Substitutions in an antibody Fv against a SKI/SNO/DAC domain-containing protein

The target, a bilaterian SKI/SNO/DAC domain-containing protein or one domain of it: MASPAALMPSAPLVQPPPIQTSNSPPPNTPQNNEVKMVEVRGAKLASFTVKDNELICLPQAFDLFLKHLVGGLHTVYTKLKRLQITPVVCNVEQVRILRGLGAIQPGVNRCKLISRRDFETLYNDCTNAR

The starting antibody Fv: VH: QVQLQESGPGLVKPSQTLSLTCSFSGFSLSTSGESVGWIRQPSGKGLEWLAHILWDDDKIYNPSLKSRLTISKDTSKNQVSLKITSVTAADTAVYFCAHSRNKGIILNYWGQGTLVTVSS VL: DIQMTQSTSSLSASVGDRVTITCRASQSIYGVLNWYQQKPGKAVKLLIYYAKILQSGVPSRFSGSGSGTDYTLTISSLQQEDFATYFCQQYLDIPYTFGQGTKLEIK

The two are predicted to dock like this:
Amino acid sequence: MASPAALMPSAPLVQPPPIQTSNSPPPNTPQNNEVKMVEVRGAKLASFTVKDNELICLPQAFDLFLKHLVGGLHTVYTKLKRLQITPVVCNVEQVRILRGLGAIQPGVNRCKLISRRDFETLYNDCTNAR
Amino acid sequence: QVQLQESGPGLVKPSQTLSLTCSFSGFSLSTSGESVGWIRQPSGKGLEWLAHILWDDDKIYNPSLKSRLTISKDTSKNQVSLKITSVTAADTAVYFCAHSRNKGIILNYWGQGTLVTVSS
Amino acid sequence: DIQMTQSTSSLSASVGDRVTITCRASQSIYGVLNWYQQKPGKAVKLLIYYAKILQSGVPSRFSGSGSGTDYTLTISSLQQEDFATYFCQQYLDIPYTFGQGTKLEIK
Repeated sequence: MASPAALMPSAPLVQPPPIQTSNSPPPNTPQNNEVKMVEVRGAKLASFTVKDNELICLPQAFDLFLKHLVGGLHTVYTKLKRLQITPVVCNVEQVRILRGLGAIQPGVNRCKLISRRDFETLYNDCTNAR
Repeated sequence: QVQLQESGPGLVKPSQTLSLTCSFSGFSLSTSGESVGWIRQPSGKGLEWLAHILWDDDKIYNPSLKSRLTISKDTSKNQVSLKITSVTAADTAVYFCAHSRNKGIILNYWGQGTLVTVSS
Repeated sequence: DIQMTQSTSSLSASVGDRVTITCRASQSIYGVLNWYQQKPGKAVKLLIYYAKILQSGVPSRFSGSGSGTDYTLTISSLQQEDFATYFCQQYLDIPYTFGQGTKLEIK
């Protein structure tokens, strides 16, 4: 059932008019690329601030809080789609920083970010799964 | 008390394959987040990172040397091996292995190094 | 490749001196940088990671700072055991490159 592990391709496009046709990464600016370690549910996670939104590393949050509740990150993306939550795609520099910090593995070239509020919505959905 | 010890042949002839072993204690490569890397220091030159192998058997190579390098591990023996094919005098160096903790590539603990000379 | 440059190959200093060693990256590395100490006959020792965080067991006289492309290692009061060669290394992108080293010698 998990064969569409790419259900969240980097550009989930097409179709609705003013809905932006792309999940364009944040512009590559020093402000967007400033990384902070933030505390979420008792653990420290990497985050970036984009347009005054604190966005945490979704794979890191998955490893810490969700992998015991669901089978894999592909399931997380399926849930996000159903919850109508659109994670933010990292720009190239944000991916490099997260890789260097160890928030994602060295071979990973793509990463998504999520707000705290959306993460809590996702977390509650994962805990309510039967 | 993480400890690492390199062993190698000391002397290798050009065109042969150099084989190195890193024996370690104080951690396990079956544990998530643990990894071992290889670094060398040619005589009169700086340090050069060669490769890393992760707990999940993922491997990362220096792109300039990737075609000649093979890294592997034997988790049950607490060993990591590095092979370098088709060696030349440029491969003469002290070879170090090092332990990286967590997912980042930080060389937390190093072995003492082993000298390998490639002699014509 | 990201090049790391330590412009000073050697420094002479006396016990008690404040010593600063510099390292420059060819592009921004966002603090993803380590400092190492190498002494002859001994294993290389990690001092500082993420530009400024001390590794466990490293004396507090060592500190790191910097941002963007420019980074420094400071020894606030040099001790006899601190005479060694110091290397920076970026770990942002492969290959994980090192500076050429700065040898700290007794004056």

The target site has a helical stretch bearing E93, R96, I97, R99, G100 and L101, followed by a loop from G102 to G107, with D63 contributed by another helix. At the start, the antibody's light chain covers the helical stretch, while its heavy chain meets the loop and D63. Antibody residues are marked heavy or light, and numbering is sequential along each chain.

All structures and outcomes here are computed predictions that have not been checked by measurement. Each mutant is compared with the parent sequence, meaning the best design up to that point.

1. Problem: What does light Y30F, in CDR-L1, do to predicted binding? Solution: It becomes much weaker. The tyrosine packs against target E93 and I97 and hydrogen-bonds to E93, whereas the mutant cannot be placed reliably on the target. Phenylalanine lacks only the hydroxyl, which suggests that the hydrogen bond matters. Tyrosine stays.

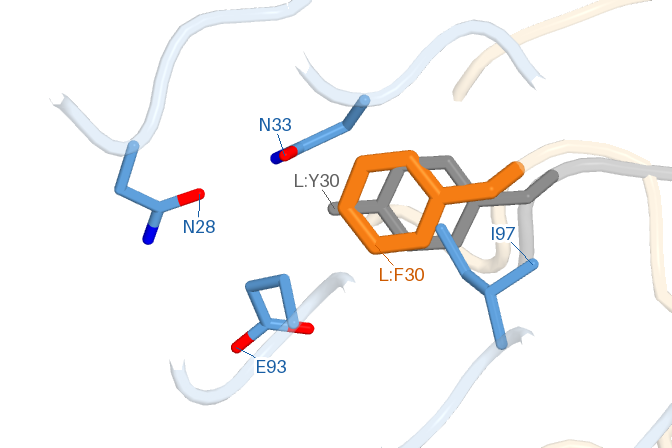
Light Y30F is shown with the old side chain in gray, the new one in orange, and target N28, N33, E93 and I97 in blue. Here and below, any dashes link polar atoms that lie close in one sampled model; some don't hold up in repeat predictions, and the text doesn't count them.

2. Problem: How does light L92D, in CDR-L3, fare? Solution: The calculation strongly disfavors it. Leucine rests against target R96 and I97, and with aspartate no dependable binding arrangement emerges. Although an acid might pair with arginine, this position probably needs nonpolar contact with the isoleucine and the arginine's carbon chain. Leucine is kept.

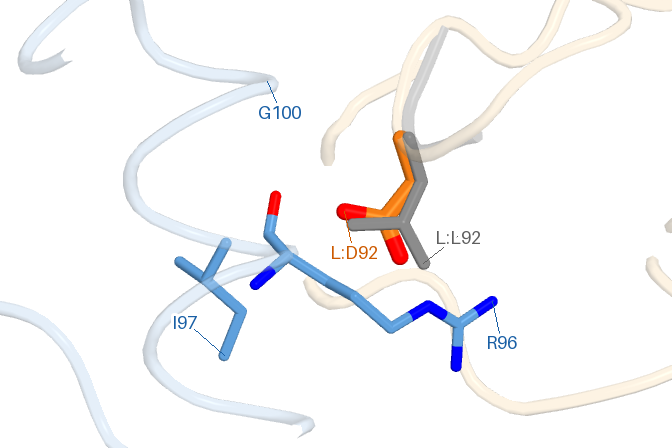
Light L92D is laid onto the parent's pose beside target R96, I97 and G100.

3. Problem: What follows from heavy I60L, in CDR-H2? Solution: Predicted binding is stronger, and the substitution joins the parent sequence. Both isomers pack against target P106. Meanwhile, heavy W55 loses its packing and heavy D56 its hydrogen bond with target Q105, and heavy K103 loses its salt bridge to target D63. Leucine's shape may fit better, but these contacts do not explain the gain.

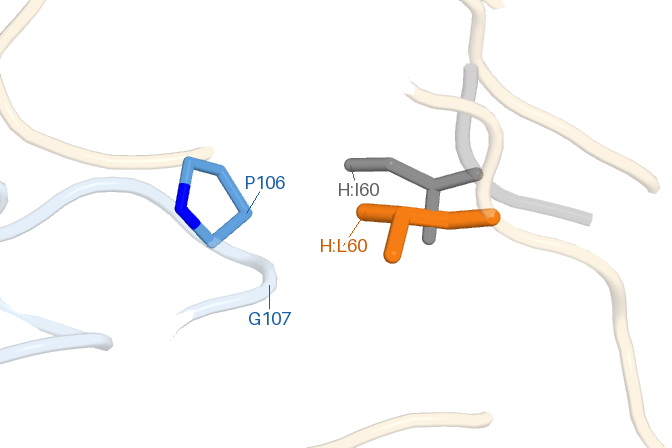
Heavy I60L is shown with target P106 and G107.

4. Problem: How does the calculation treat heavy G104Y, in CDR-H3? Solution: The mutant is strongly disfavored and is dropped. Glycine only grazes target G100, L101 and G102, and tyrosine leaves the complex uncertain. A large ring may have no room so near the target's backbone.

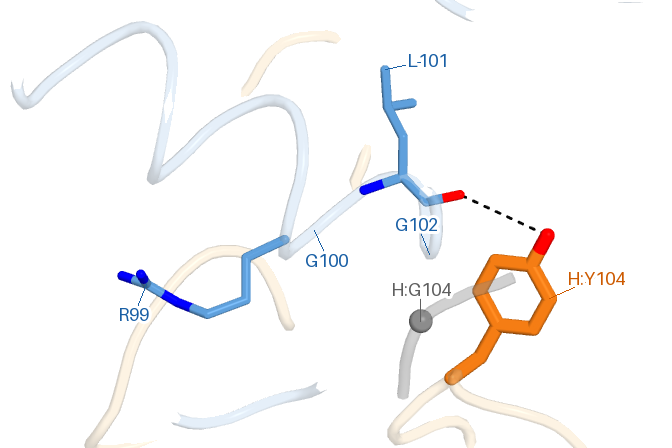
Heavy G104Y is shown with target R99, G100, L101 and G102.

5. Problem: What is the effect of heavy W55T, in CDR-H2? Solution: Predicted binding is far weaker, so tryptophan remains. In this parent it makes only glancing contact with target Q105. Threonine makes no consistent contact, and the antibody shifts on the target. The bulky ring may support the binding orientation more than its slight contact suggests.

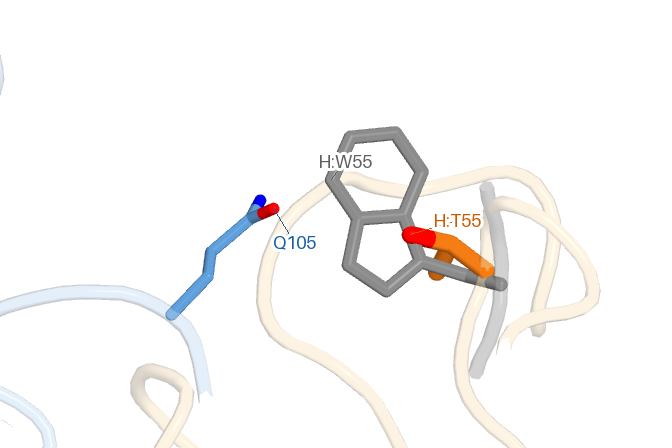
Heavy W55T is shown with target Q105.

6. Problem: How does light L92D behave now that the parent carries heavy L60? Solution: It is again strongly disfavored by the calculation and discarded. Replacing the leucine that lies against target R96 and I97 once more gives no trustworthy complex. The same result in two backgrounds supports a need for nonpolar packing here.

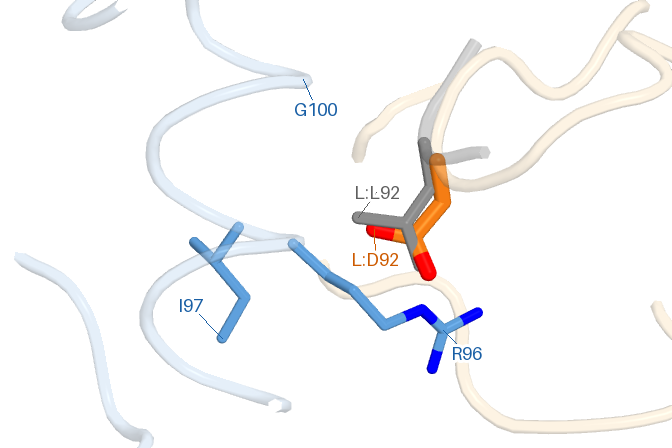
Light L92D is superimposed on the parent's pose, with target R96, I97 and G100.

7. Problem: What happens with heavy K103I, in CDR-H3? Solution: Much weaker binding is predicted, and lysine stays. In this parent it merely brushes target G100, L101 and G102, yet the isoleucine mutant finds no reliable placement. Those faint contacts explain little, though branching next to the backbone may disturb the CDR's shape.

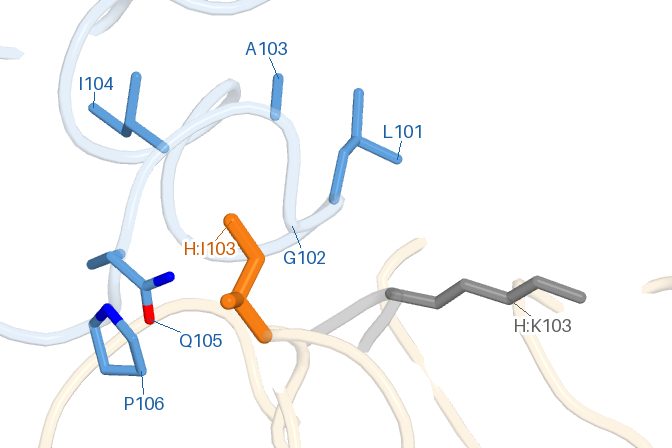
Heavy K103I is laid onto the parent's pose beside target L101 through P106.

8. Problem: How does light D93E, in CDR-L3, compare with the parent sequence? Solution: Its predicted binding is far weaker. Aspartate forms salt bridges with both target R96 and R99, while glutamate keeps only the one to R96. Heavy D56 regains its hydrogen bond to target Q105, evidently without compensating. Since the charge is unchanged, the extra methylene probably puts the carboxylate out of register with the arginine pair. Aspartate is retained.

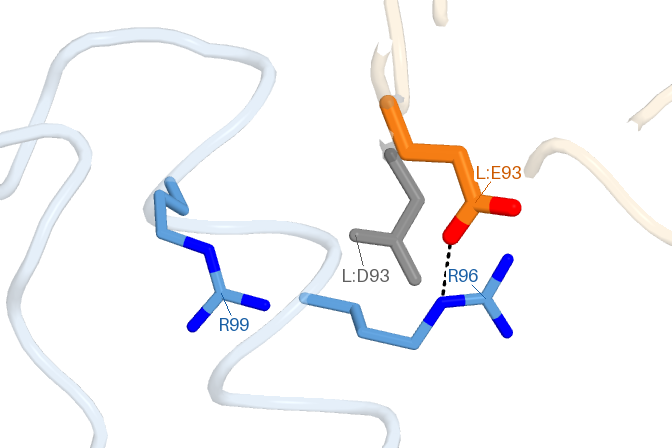
Light D93E is shown with target R96 and R99.

9. Problem: What does heavy G104T do? Solution: The calculation favors it, and it is carried forward. Like glycine, threonine only skims target G100, L101 and G102. The changes lie elsewhere: heavy L54 and W55 gain packing against target Q105 and heavy D56 hydrogen-bonds to it, while heavy L60 loses its packing with target P106. A small side chain may restrain CDR-H3 and help seat the neighboring CDR-H2 without the crowding expected of tyrosine.

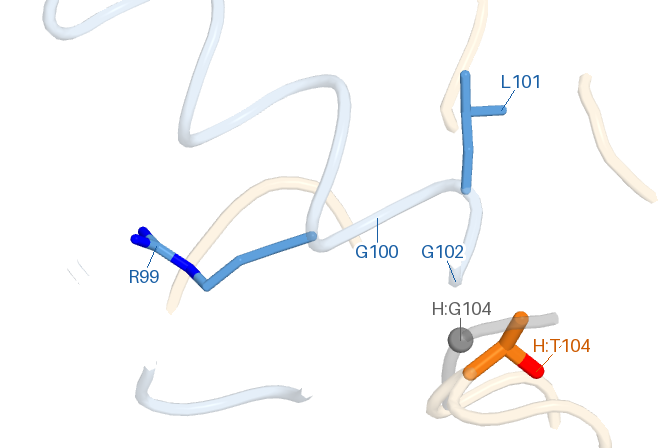
Heavy G104T is shown with target R99, G100, L101 and G102.

10. Problem: What comes of heavy L54I, in CDR-H2? Solution: Predicted binding is about the same, so the parent stands. Leucine contacts target Q105 and P106, and isoleucine only P106. Target Q105 instead gains a hydrogen bond with heavy W55 and packing from heavy K103, while light Y30 loses its hydrogen bond to target E93. The gains and losses may cancel.

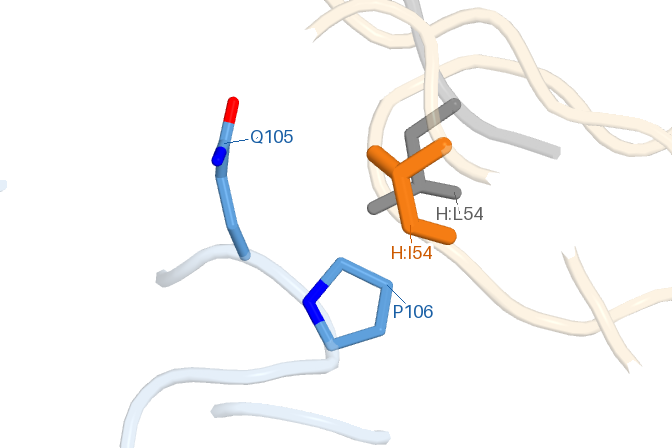
Heavy L54I is shown with target Q105 and P106.

11. Problem: How does heavy T104D fare? Solution: It is strongly disfavored by the calculation, and threonine stays. Aspartate keeps faint contact with target G100 and G102 but not L101, and heavy L60 regains packing against target P106. These small changes hardly explain the loss. A plausible cost is placing a charge, with no partner, near the target's backbone carbonyls.

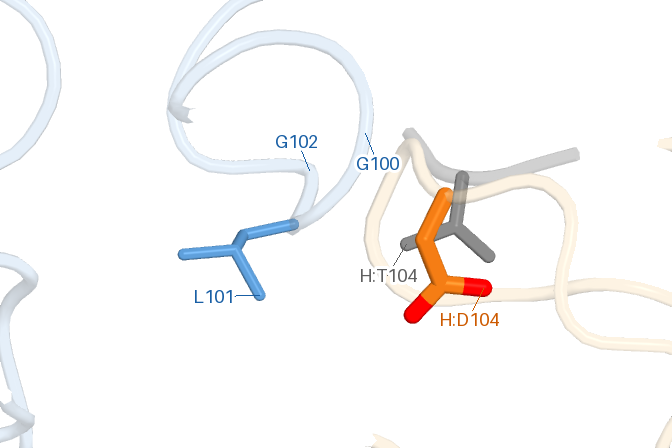
Heavy T104D is shown with target G100, L101 and G102.

12. Problem: What is the effect of heavy L54F? Solution: Binding is predicted to be weaker, and the mutant is set aside. Phenylalanine keeps leucine's contact with target P106 but loses Q105, which heavy K103 now packs against. Isoleucine loses the same contact at no net cost, so the ring's bulk or shape is the likelier cause.

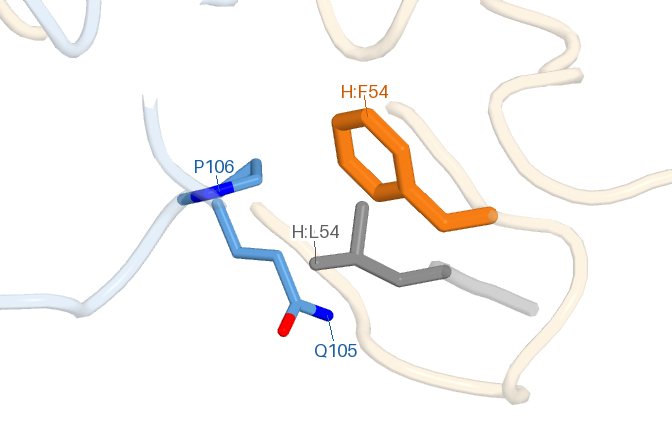
Heavy L54F is shown with target Q105 and P106.

13. Problem: How does the calculation treat heavy K103M? Solution: Predicted binding is essentially unchanged, and lysine is kept. In this parent, lysine forms a salt bridge with target D63 and lies against G102. Methionine gives up the bridge but packs along target G102, I104 and Q105. The charge thus seems replaceable, and a long, unbranched chain may be what isoleucine lacks, although that substitution is made in a different parent.

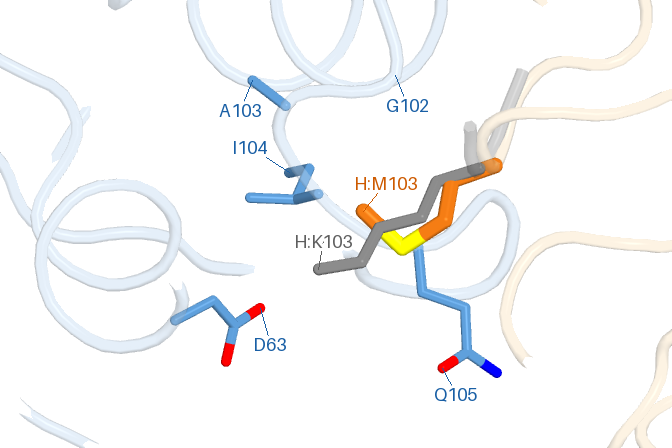
Heavy K103M is shown with target D63 and G102 through Q105.

14. Problem: What does light D93E do in the parent carrying heavy T104? Solution: Predicted binding is weaker, though by less than before. Aspartate packs against target R96 and bridges to both R96 and R99, whereas glutamate again holds only the R96 salt bridge. The shorter acid appears to fit better in either background, and it stays.

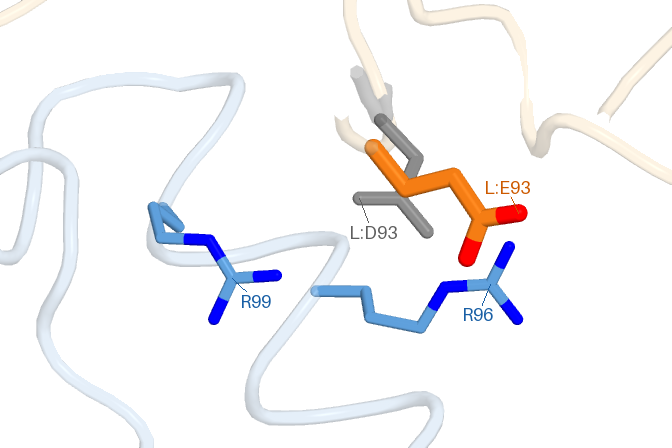
Light D93E is drawn beside target R96 and R99.

15. Problem: What happens with light D93Y? Solution: The calculation disfavors it heavily, leaving the parent unchanged. Tyrosine removes the charge that pairs with target R96 and R99, and no credible bound arrangement results. Lost salt bridges and added bulk may both contribute.

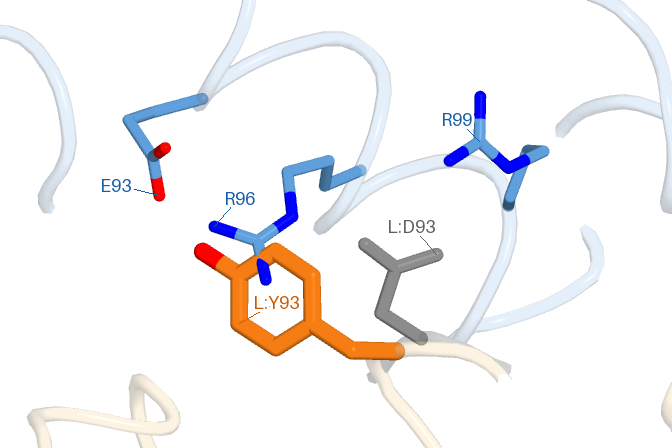
Light D93Y is laid onto the parent's pose beside target E93, R96 and R99.

16. Problem: How does heavy L54T compare with the parent sequence? Solution: Its predicted binding is weaker, so leucine remains. Packing against target Q105 and P106 dwindles to a slight touch on P106, although light Y50 gains contact with target V35. Threonine is probably too small and polar for a position where leucine and isoleucine both serve.

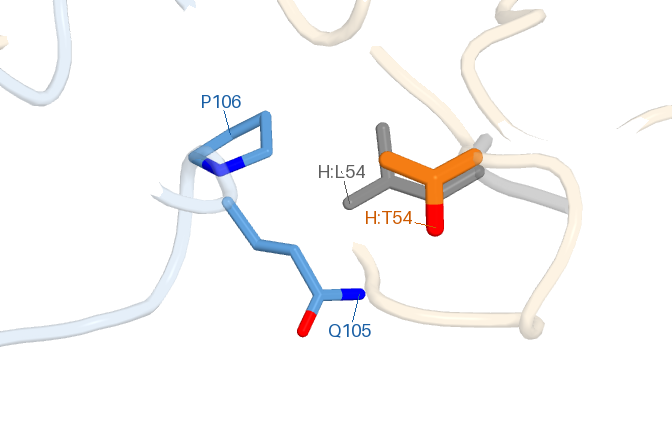
Heavy L54T is shown with target Q105 and P106.

17. Problem: What follows from light V32L, in CDR-L1? Solution: Stronger binding is predicted, and the substitution is adopted. Valine packs only against target G100, while leucine also reaches I97 and L101. Light Q27 loses its hydrogen bond to target R96. The longer side chain probably fills the nonpolar hollow that glycine leaves on the helix, outweighing that loss.

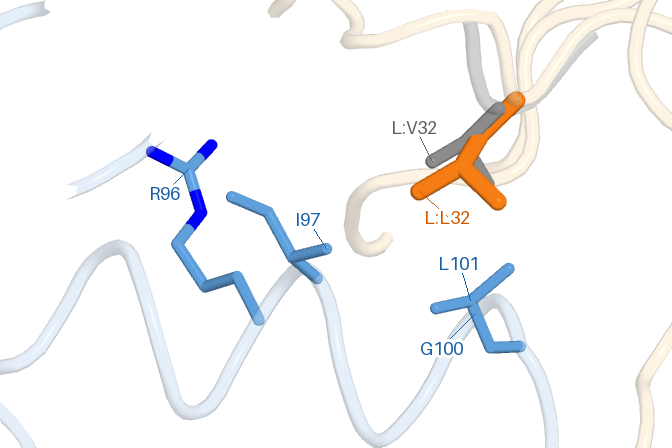
Light V32L is shown with target R96, I97, G100 and L101.

The best design combines heavy I60L, heavy G104T and light V32L, and its predicted binding is far stronger than that of the start, with a confidently modelled interface.

Its sequence: VH: QVQLQESGPGLVKPSQTLSLTCSFSGFSLSTSGESVGWIRQPSGKGLEWLAHILWDDDKLYNPSLKSRLTISKDTSKNQVSLKITSVTAADTAVYFCAHSRNKTIILNYWGQGTLVTVSS VL: DIQMTQSTSSLSASVGDRVTITCRASQSIYGLLNWYQQKPGKAVKLLIYYAKILQSGVPSRFSGSGSGTDYTLTISSLQQEDFATYFCQQYLDIPYTFGQGTKLEIK

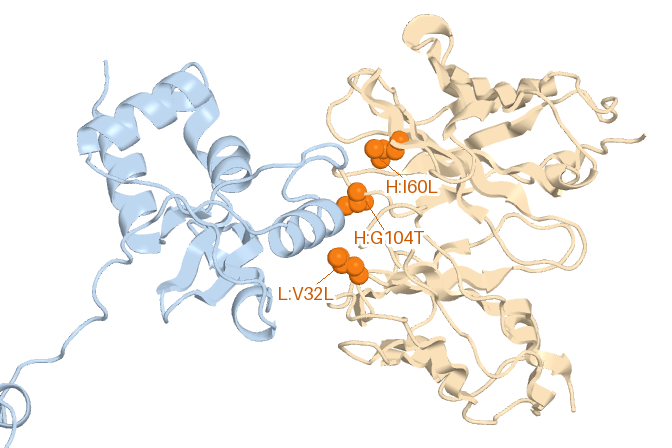
The whole final complex is shown with the target in pale blue, the antibody in pale orange, and the side chains that differ from the start as orange spheres.

On the target's helix, the predictions favor a nonpolar center flanked by well-placed polar groups. Light L32 and L92 together cover target R96, I97, G100 and L101, alongside light Y50 and Y91, which are not varied here. Tyrosine is favored at light 30, where its hydroxyl can reach target E93, and aspartate at light 93, where it pairs with both target R96 and R99.

Along the target's loop, the predictions favor a medium aliphatic side chain at heavy 54 and tryptophan at heavy 55. These meet target P106 and Q105, joined by the unvaried heavy I105 and D56, respectively. Leucine is preferred to isoleucine at heavy 60, for unclear reasons. Heavy 103 accepts long, flexible lysine or methionine, and heavy 104 does best with small, neutral threonine.

The predictions argue against removing the hydroxyl at light 30, placing an acid at light 92, and lengthening or removing the acid at light 93. In the heavy chain, they disfavor phenylalanine or threonine at 54, threonine at 55, isoleucine at 103, and a large ring or negative charge at 104.